# Shaping a minibinder for a phosphopantetheine-binding protein

The target is a phosphopantetheine-binding protein from Cyanophyceae, or possibly one domain of it.

Target sequence: MKTHNLDVMQVSQIEKDTEGHELEKFPSLEEVQDWILLYIANLLELETEEIDITVPFSTYGLDSSVAVGLTGDLADWLGLDLDPTLLYDYPTIESLVQYLSSELH

The site combines a helical surface with neighboring loops, and a 67-residue minibinder meets it through helices 1 and 2.

Starting binder: SSDERLKGALLYLLRFFDNHGSAETIDRFVDFFRYLVREGADLDPEFLREAKERMAEIVERIRRAAQ

A model of the two together, with the target as the first chain:
Amino acid sequence: MKTHNLDVMQVSQIEKDTEGHELEKFPSLEEVQDWILLYIANLLELETEEIDITVPFSTYGLDSSVAVGLTGDLADWLGLDLDPTLLYDYPTIESLVQYLSSELH
Amino acid sequence: SSDERLKGALLYLLRFFDNHGSAETIDRFVDFFRYLVREGADLDPEFLREAKERMAEIVERIRRAAQ
């Protein structure tokens, strides 16, 4: 795969990042949790092992703009419309993943 | 940057609320919008004014439809 124009080809596959992708690939709950962990770890410049999935996002100092942004990026990755205020109701990684579990099944 | 994240958050909130907002959810969205505007007090004033106008239009539409 060409790697040069990352944004268009950021996807490791040319065609698959358009549509048929979503119909066939469903992330496991473990993959979703890992995605969120990496997202938060990168924002905080921490290792994923330093993040407790039961601790509220606000305790880590993540503000509302981060919460909305995370929700939007997650929605884009999953191919879903997610309420941008979702982390108000599910303020920890654990609770968010549990909510998504019920929505994905 | 933090400014770009805040702008993106405001735009996403407006888009989602415009498409999915309801009388049941309107107060929460208004509260979040106000909070994000406060965090972004130093953003471009023109952008903030347009965002506030858009929010007001969406809120008015939803409240009117809920009668």
């Amino acid at each position: 795969m060409k790697t040069h124009n990352l944004d268009v080809m950021q996807v490791s596959q040319i065609e698959k990042d358009t549509e048929g992708h979503e119909l066939e690939k469903f992330p496991s709950l473990e993959e979703v949790q890992d995605w969120i962990l990496l997202y938060i770890a990168n924002l905080l410049e921490l290792e994923t092992e330093e993040i407790d999935i039961t601790v509220p996002f606000s305790t880590y100092g993540l503000d509302s703009s981060v919460a909305v942004g995370l929700t939007g990026d997650l929605a884009d990755w999953l191919g879903l419309d997610l309420d941008p205020t979702l982390l108000y109701d599910y303020p920890t990684i654990e609770s968010l993943v549990q909510y998504l579990s019920s929505e994905l099944h | 940057s933090s400014d770009e994240r805040l702008k993106g958050a405001l735009l996403y909130l407006l888009r989602f609320f415009d498409n999915h907002g309801s009388a049941e959810t309107i107060d929460r969205f208004v509260d979040f919008f106000r909070y994000l505007v406060r965090e972004g007090a130093d953003l471009d004033p023109e952008f903030l004014r347009e965002a506030k106008e858009r929010m007001a239009e969406i809120v008015e539409r939803i409240r009117r439809a809920a009668q």

On the target, Ser64, Ser65, Val68, Gly72, Tyr88 and Asp89 lie in helices, while Asp81 through Thr85 form a loop that includes Pro84. All structures and binding changes here come from computation, and none has been checked by experiment. Each variant makes one swap in the template, meaning the best design so far, and is compared with it.

## Helix 2 across the site

F32L, in binder helix 2, is predicted to strengthen binding. Phe32 lies against target Val68, Thr85 and Tyr88, whereas leucine touches Val68 and Pro84. The smaller side chain may fit more easily between the target's helix and loop. This variant becomes the template.

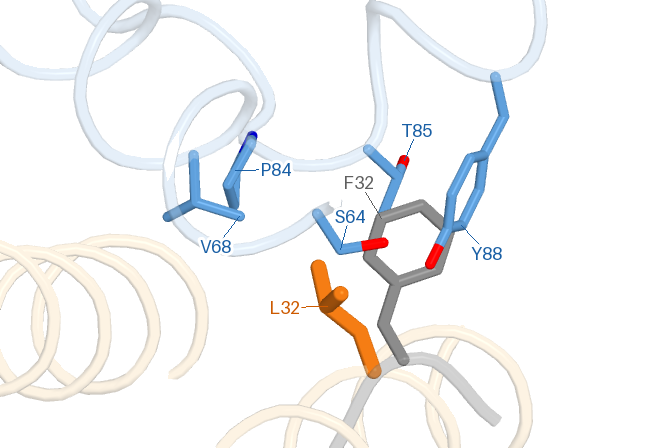
F32L near target Val68, Pro84, Thr85 and Tyr88, with the old side chain gray, the new one orange and target residues blue. Only one of the repeated predictions is pictured each time, with dashes for its possible hydrogen bonds; some don't hold up in repeat predictions, and the text doesn't count them.

R28Y, a turn earlier, underperforms in silico, so Arg28 stays. Arginine touches target Thr85 and forms a salt bridge with Asp89. Tyrosine hydrogen-bonds to Thr85 but is neutral, and losing the charge pair probably explains the cost.

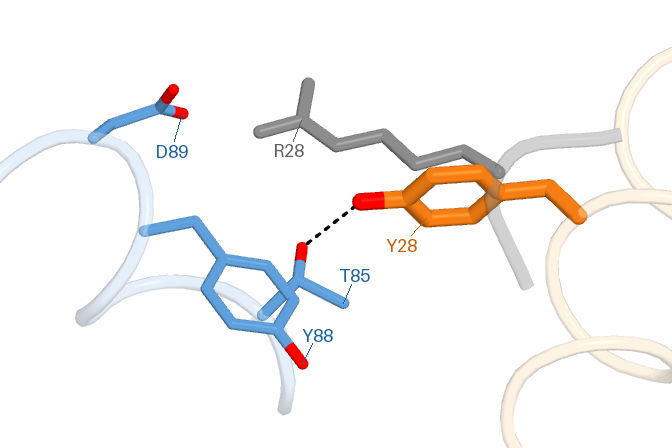
R28Y beside target Thr85, Tyr88 and Asp89.

L36Y, farther along helix 2, is predicted to weaken binding greatly. Leu36 rests against target Ser64 and Ser65. Tyrosine keeps these contacts, hydrogen-bonds to the serines' backbone and reaches Val68. The added contacts do not explain the result, though the ring may be too bulky. Leucine remains.

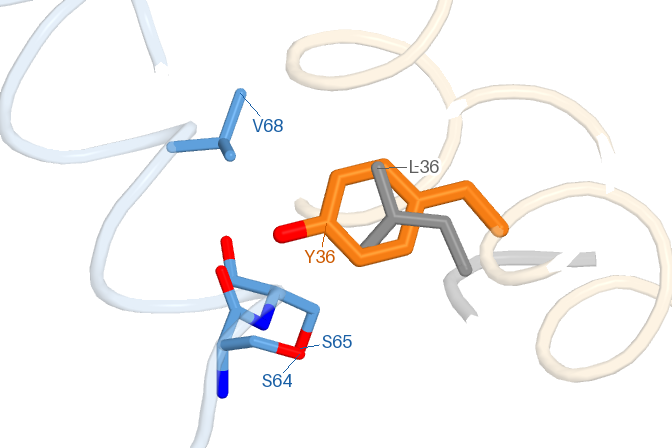
L36Y beside target Ser64, Ser65 and Val68.

F29Y, also in helix 2, is predicted to boost binding greatly and is carried forward. Phe29 contacts target Pro84 and Thr85, while tyrosine lies against Asp83 and Pro84 and hydrogen-bonds to Asp83. The added hydroxyl likely gives the acidic loop a partner without sacrificing the ring.

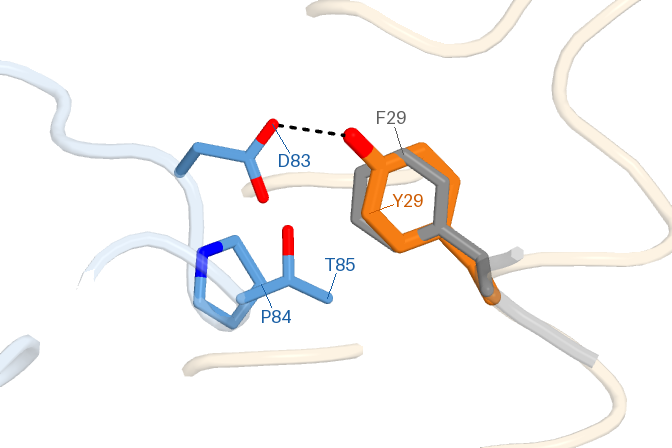
F29Y beside target Asp83, Pro84 and Thr85.

## The Pro84 loop and nearby Tyr88

F16L, in binder helix 1, underperforms by a wide margin in silico and is dropped. Phe16 spans the target loop from Asp81 to Pro84. The leucine variant cannot be placed reliably, so its contacts are unknown, but the loop may need a broad aromatic face.

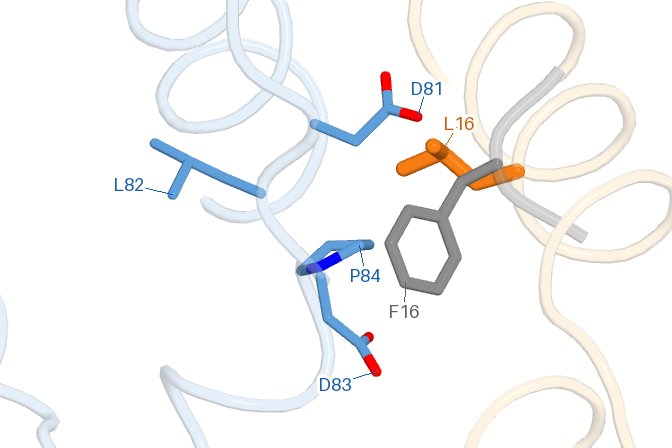
F16L at the target loop from Asp81 to Pro84.

With Y35K in helix 2, binding is predicted to strengthen, and the swap joins the template. Tyr35 touches target Ser64, whereas lysine hydrogen-bonds to Tyr88. Binder Arg28 also gains contact with Tyr88 and a bond to the Thr85 backbone, so the benefit may be spread across this patch.

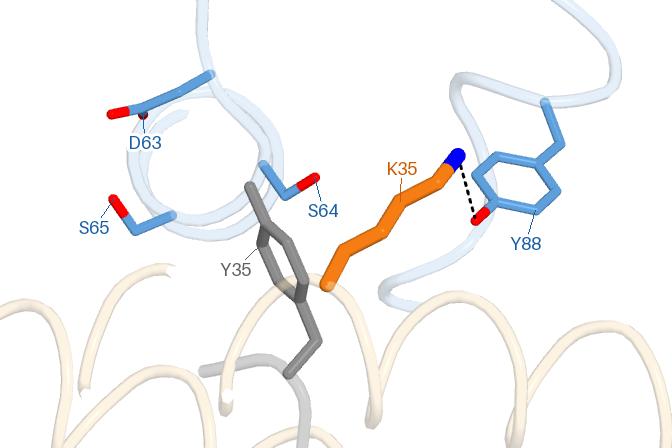
Y35K with target Asp63, Ser64, Ser65 and Tyr88.

L32A leaves predicted binding about the same, and the template keeps leucine. Leu32 now touches target Val68, Pro84, Thr85 and Tyr88. Alanine gives up that packing, and its backbone bonds to Tyr88 as binder Lys35 lets go of it. Bulk appears dispensable here.

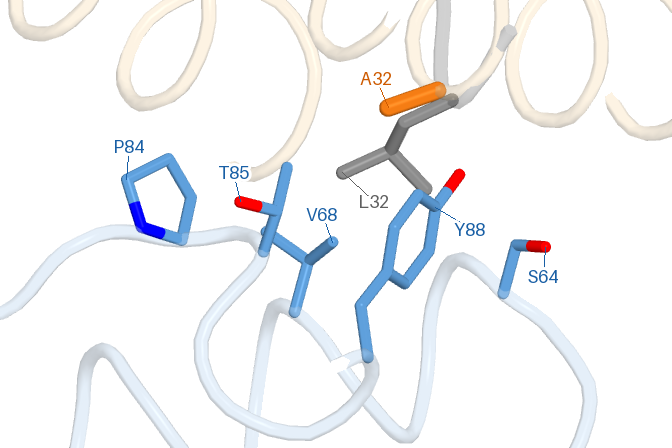
L32A among target Val68, Pro84, Thr85 and Tyr88.

R28S is predicted to diminish binding sharply and is set aside. In this template, Arg28 hydrogen-bonds to the side chain and backbone of target Thr85, leans on Tyr88 and pairs with Asp89. Serine only grazes Thr85 and Tyr88, apparently lacking the necessary reach and charge.

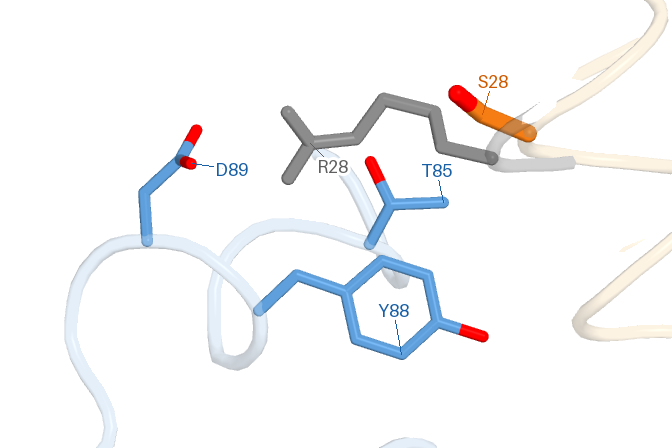
R28S facing target Thr85, Tyr88 and Asp89.

## The serine patch and the Pro84 loop

L36I underperforms the template in silico and is not kept. Both isomers touch target Ser64, Ser65 and Val68, but with isoleucine, binder Tyr12 loses Val68 and binder Glu39 loses its hydrogen bond to Ser64. Branching closer to the backbone may disturb the surrounding fit.

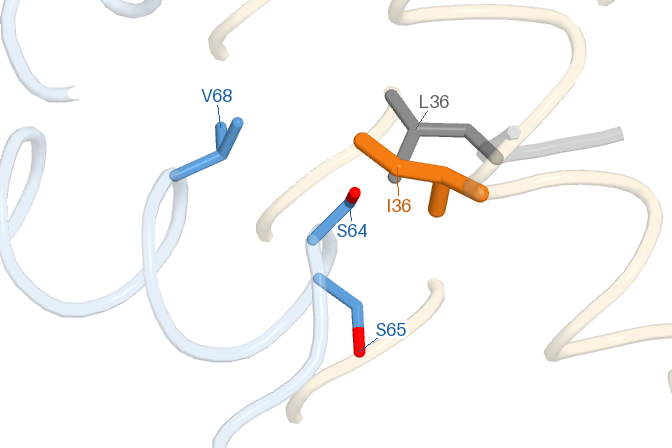
L36I against target Ser64, Ser65 and Val68.

F16Y makes little difference to predicted binding, so Phe16 stays. Either ring covers target Asp81, Leu82, Asp83 and Pro84. The hydroxyl adds no bond to the target, suggesting that the shared aromatic face does the work.

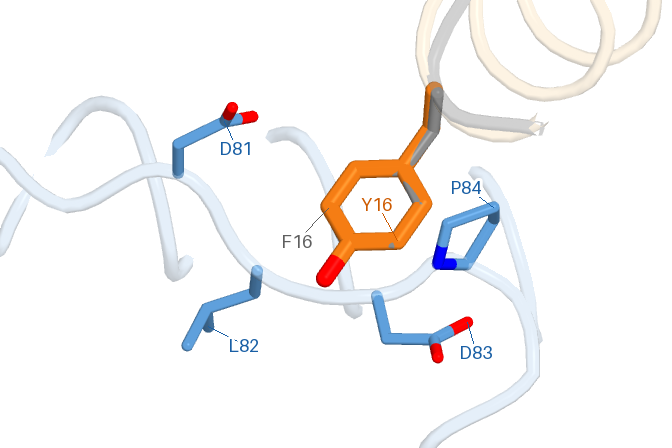
F16Y along target Asp81, Leu82, Asp83 and Pro84.

For F16V, the prediction is much weaker binding, and the template is unchanged. Valine retains target Asp83 and Pro84 but misses Asp81 and Leu82, while binder Arg28 loses its bonds to Thr85. As with leucine, a smaller aliphatic group seems a poor substitute for the ring.

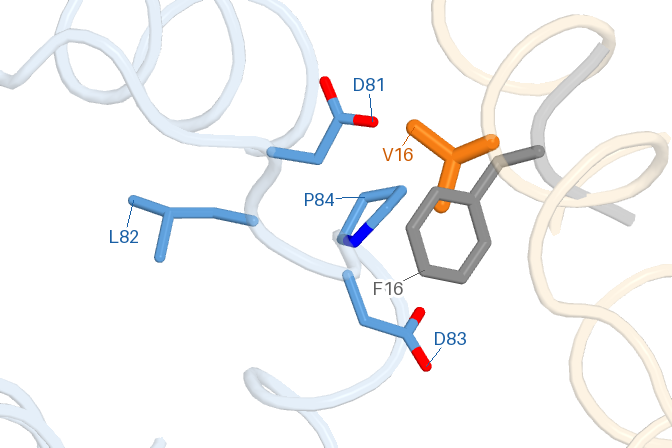
F16V along target Asp81, Leu82, Asp83 and Pro84.

L13Q, in helix 1, strongly underperforms in silico and is discarded. Leu13 sits against target Pro84, but glutamine finds no lasting partner on the target. Binder Arg28 and Leu32 also lose interactions with Thr85. Proline's nonpolar ring probably favors a hydrocarbon neighbor over an amide.

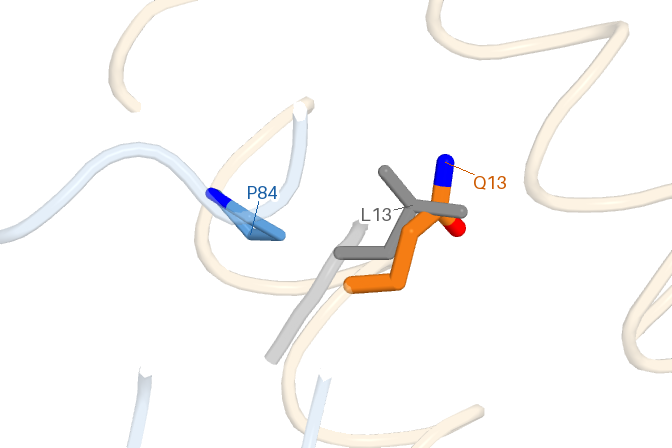
L13Q next to target Pro84.

L36S is predicted to weaken binding markedly, so leucine stays. Serine keeps target Ser65 but gives up Ser64 and Val68. Binder Lys35 and Glu39 lose hydrogen bonds to Tyr88 and Ser64, respectively, suggesting that leucine helps seat this end of helix 2.

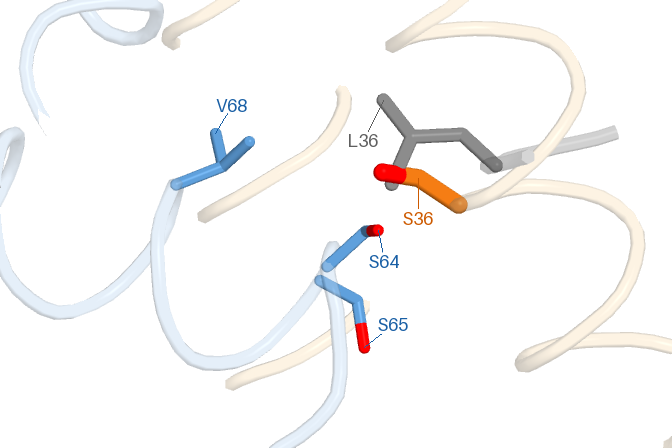
L36S near target Ser64, Ser65 and Val68.

A9W, in helix 1, is predicted to diminish binding and is not adopted. Ala9 touches target Val68, and tryptophan extends to Ser65 and Gly69 too. Although other contacts also form, binder Arg28 loses its bonds to Thr85 and binder Tyr29 its packing against Asp83. The large ring may shift the binder away from the loop.

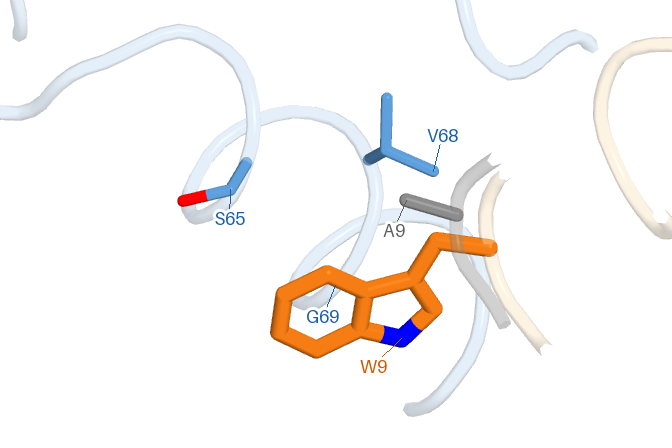
A9W near target Ser65, Val68 and Gly69.

L36N underperforms heavily in silico, leaving the template as it is. Asparagine still touches target Ser64 and Ser65 and adds a bond to the Ser65 backbone, but loses Val68. It is close to leucine in size, so its polarity is a likely cause.

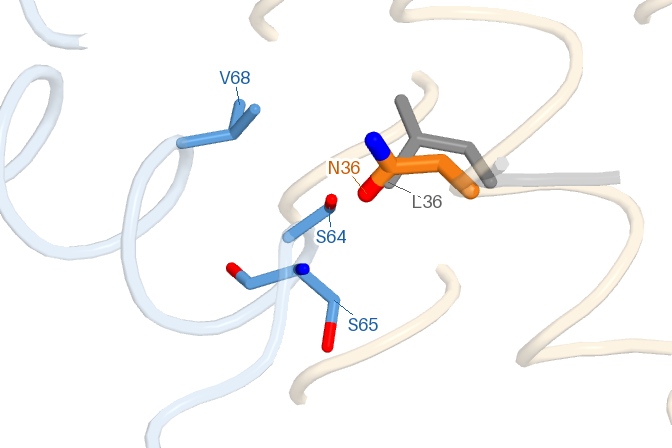
L36N with target Ser64, Ser65 and Val68.

L36Q is predicted to weaken binding substantially and is dropped. Glutamine keeps target Val68 but loses both serines. Taken together, the swaps at this position suggest that the patch favors both leucine's shape and its nonpolar character.

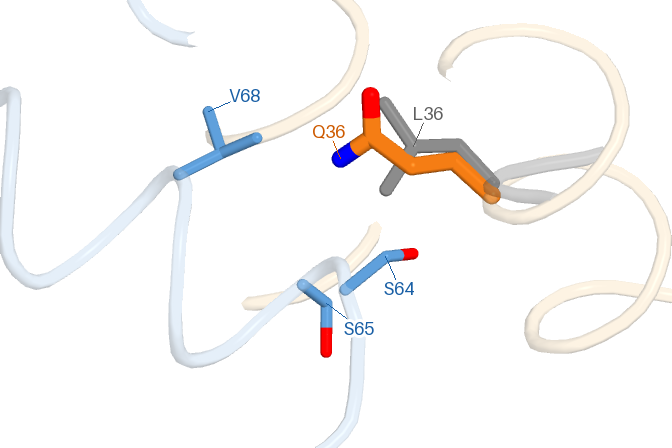
L36Q with target Ser64, Ser65 and Val68.

## Around Ser65, Asp89 and Val68

L6H, early in helix 1, underperforms in silico, and Leu6 is retained. Both residues touch target Ser65, and histidine also hydrogen-bonds to it. However, binder Glu39 loses its own bond to Ser65 and binder Tyr12 loses Val68, so the new bond may merely displace existing interactions.

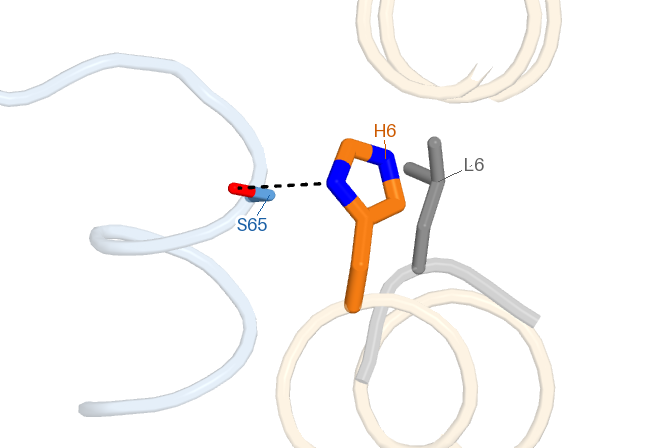
L6H next to target Ser65.

R28Y, made this time in the current template, is predicted to diminish binding greatly. Arginine's network with target Thr85, Tyr88 and Asp89 gives way to a tyrosine with no persistent target contact, and binder Asp31 loses its bond to Tyr88. A long, positive side chain again seems important, and Arg28 stays.

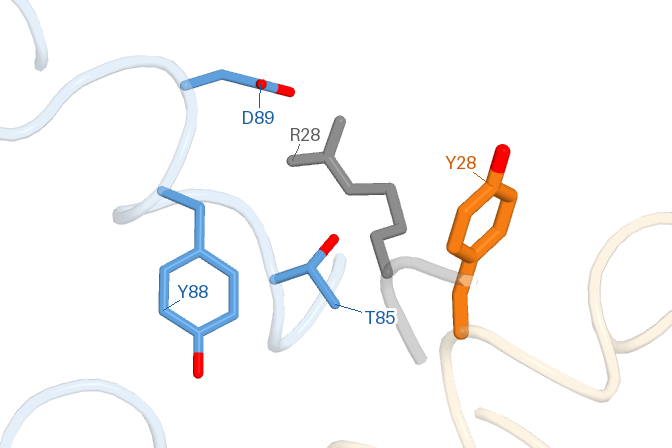
R28Y in the current template, with target Thr85, Tyr88 and Asp89.

Y12Q, in helix 1, is predicted to weaken binding and is not kept. Tyr12 contacts target Val68, Gly72 and Pro84 and hydrogen-bonds to the Leu82 backbone. Glutamine engages only Val68, touching it and bonding to its backbone. The cost probably comes from no longer bridging helix and loop.

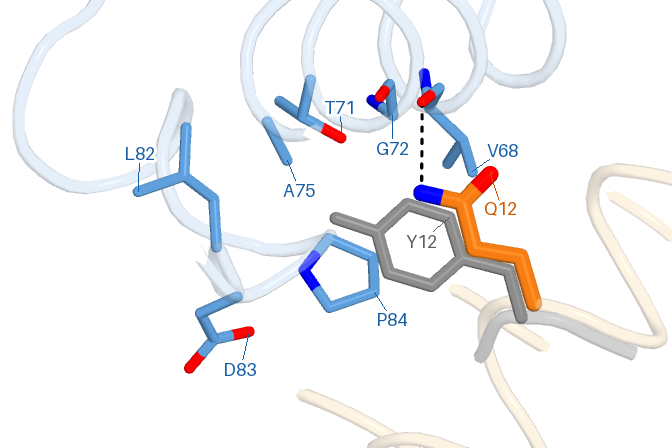
Y12Q among target Val68, Gly72, Leu82 and Pro84.

## The whole interface

The best design combines F29Y, F32L and Y35K, and it far outperforms the start in silico, with a confidently modelled interface.

Final binder: SSDERLKGALLYLLRFFDNHGSAETIDRYVDLFRKLVREGADLDPEFLREAKERMAEIVERIRRAAQ

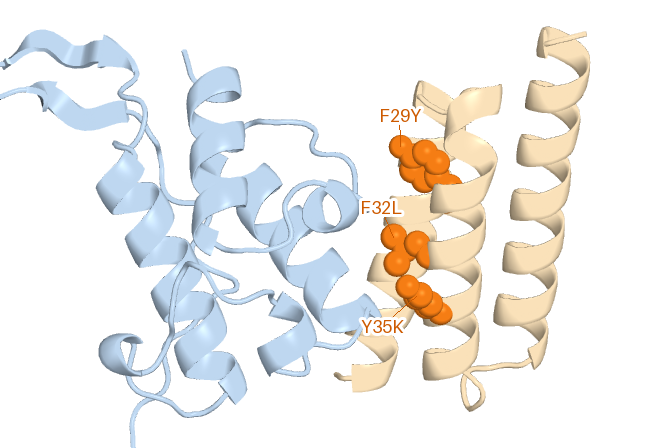
The final complex, with the target pale blue, the binder pale orange and the side chains changed by F29Y, F32L and Y35K as orange spheres.

Over the target's Pro84 loop, the predictions favor an aromatic ring at binder position 16, nonpolar leucine at 13, and tyrosines at 12 and 29 that combine packing with hydrogen bonds. Toward target Thr85, Tyr88 and Asp89, they favor arginine's reach and charge at binder position 28, with lysine preferred to tyrosine at 35. Against target Ser64, Ser65 and Val68, they favor leucine at binder positions 6 and 36 and a small residue at 9. Position 32 is more forgiving, accepting leucine or alanine.

The predictions argue against smaller aliphatic residues at 16, a polar amide at 13, loss of arginine at 28, and bulky rings at 9, 32 or 36. At 36, polar residues and even isoleucine are also disfavored. An added hydrogen bond seems most useful when it preserves the fit around it.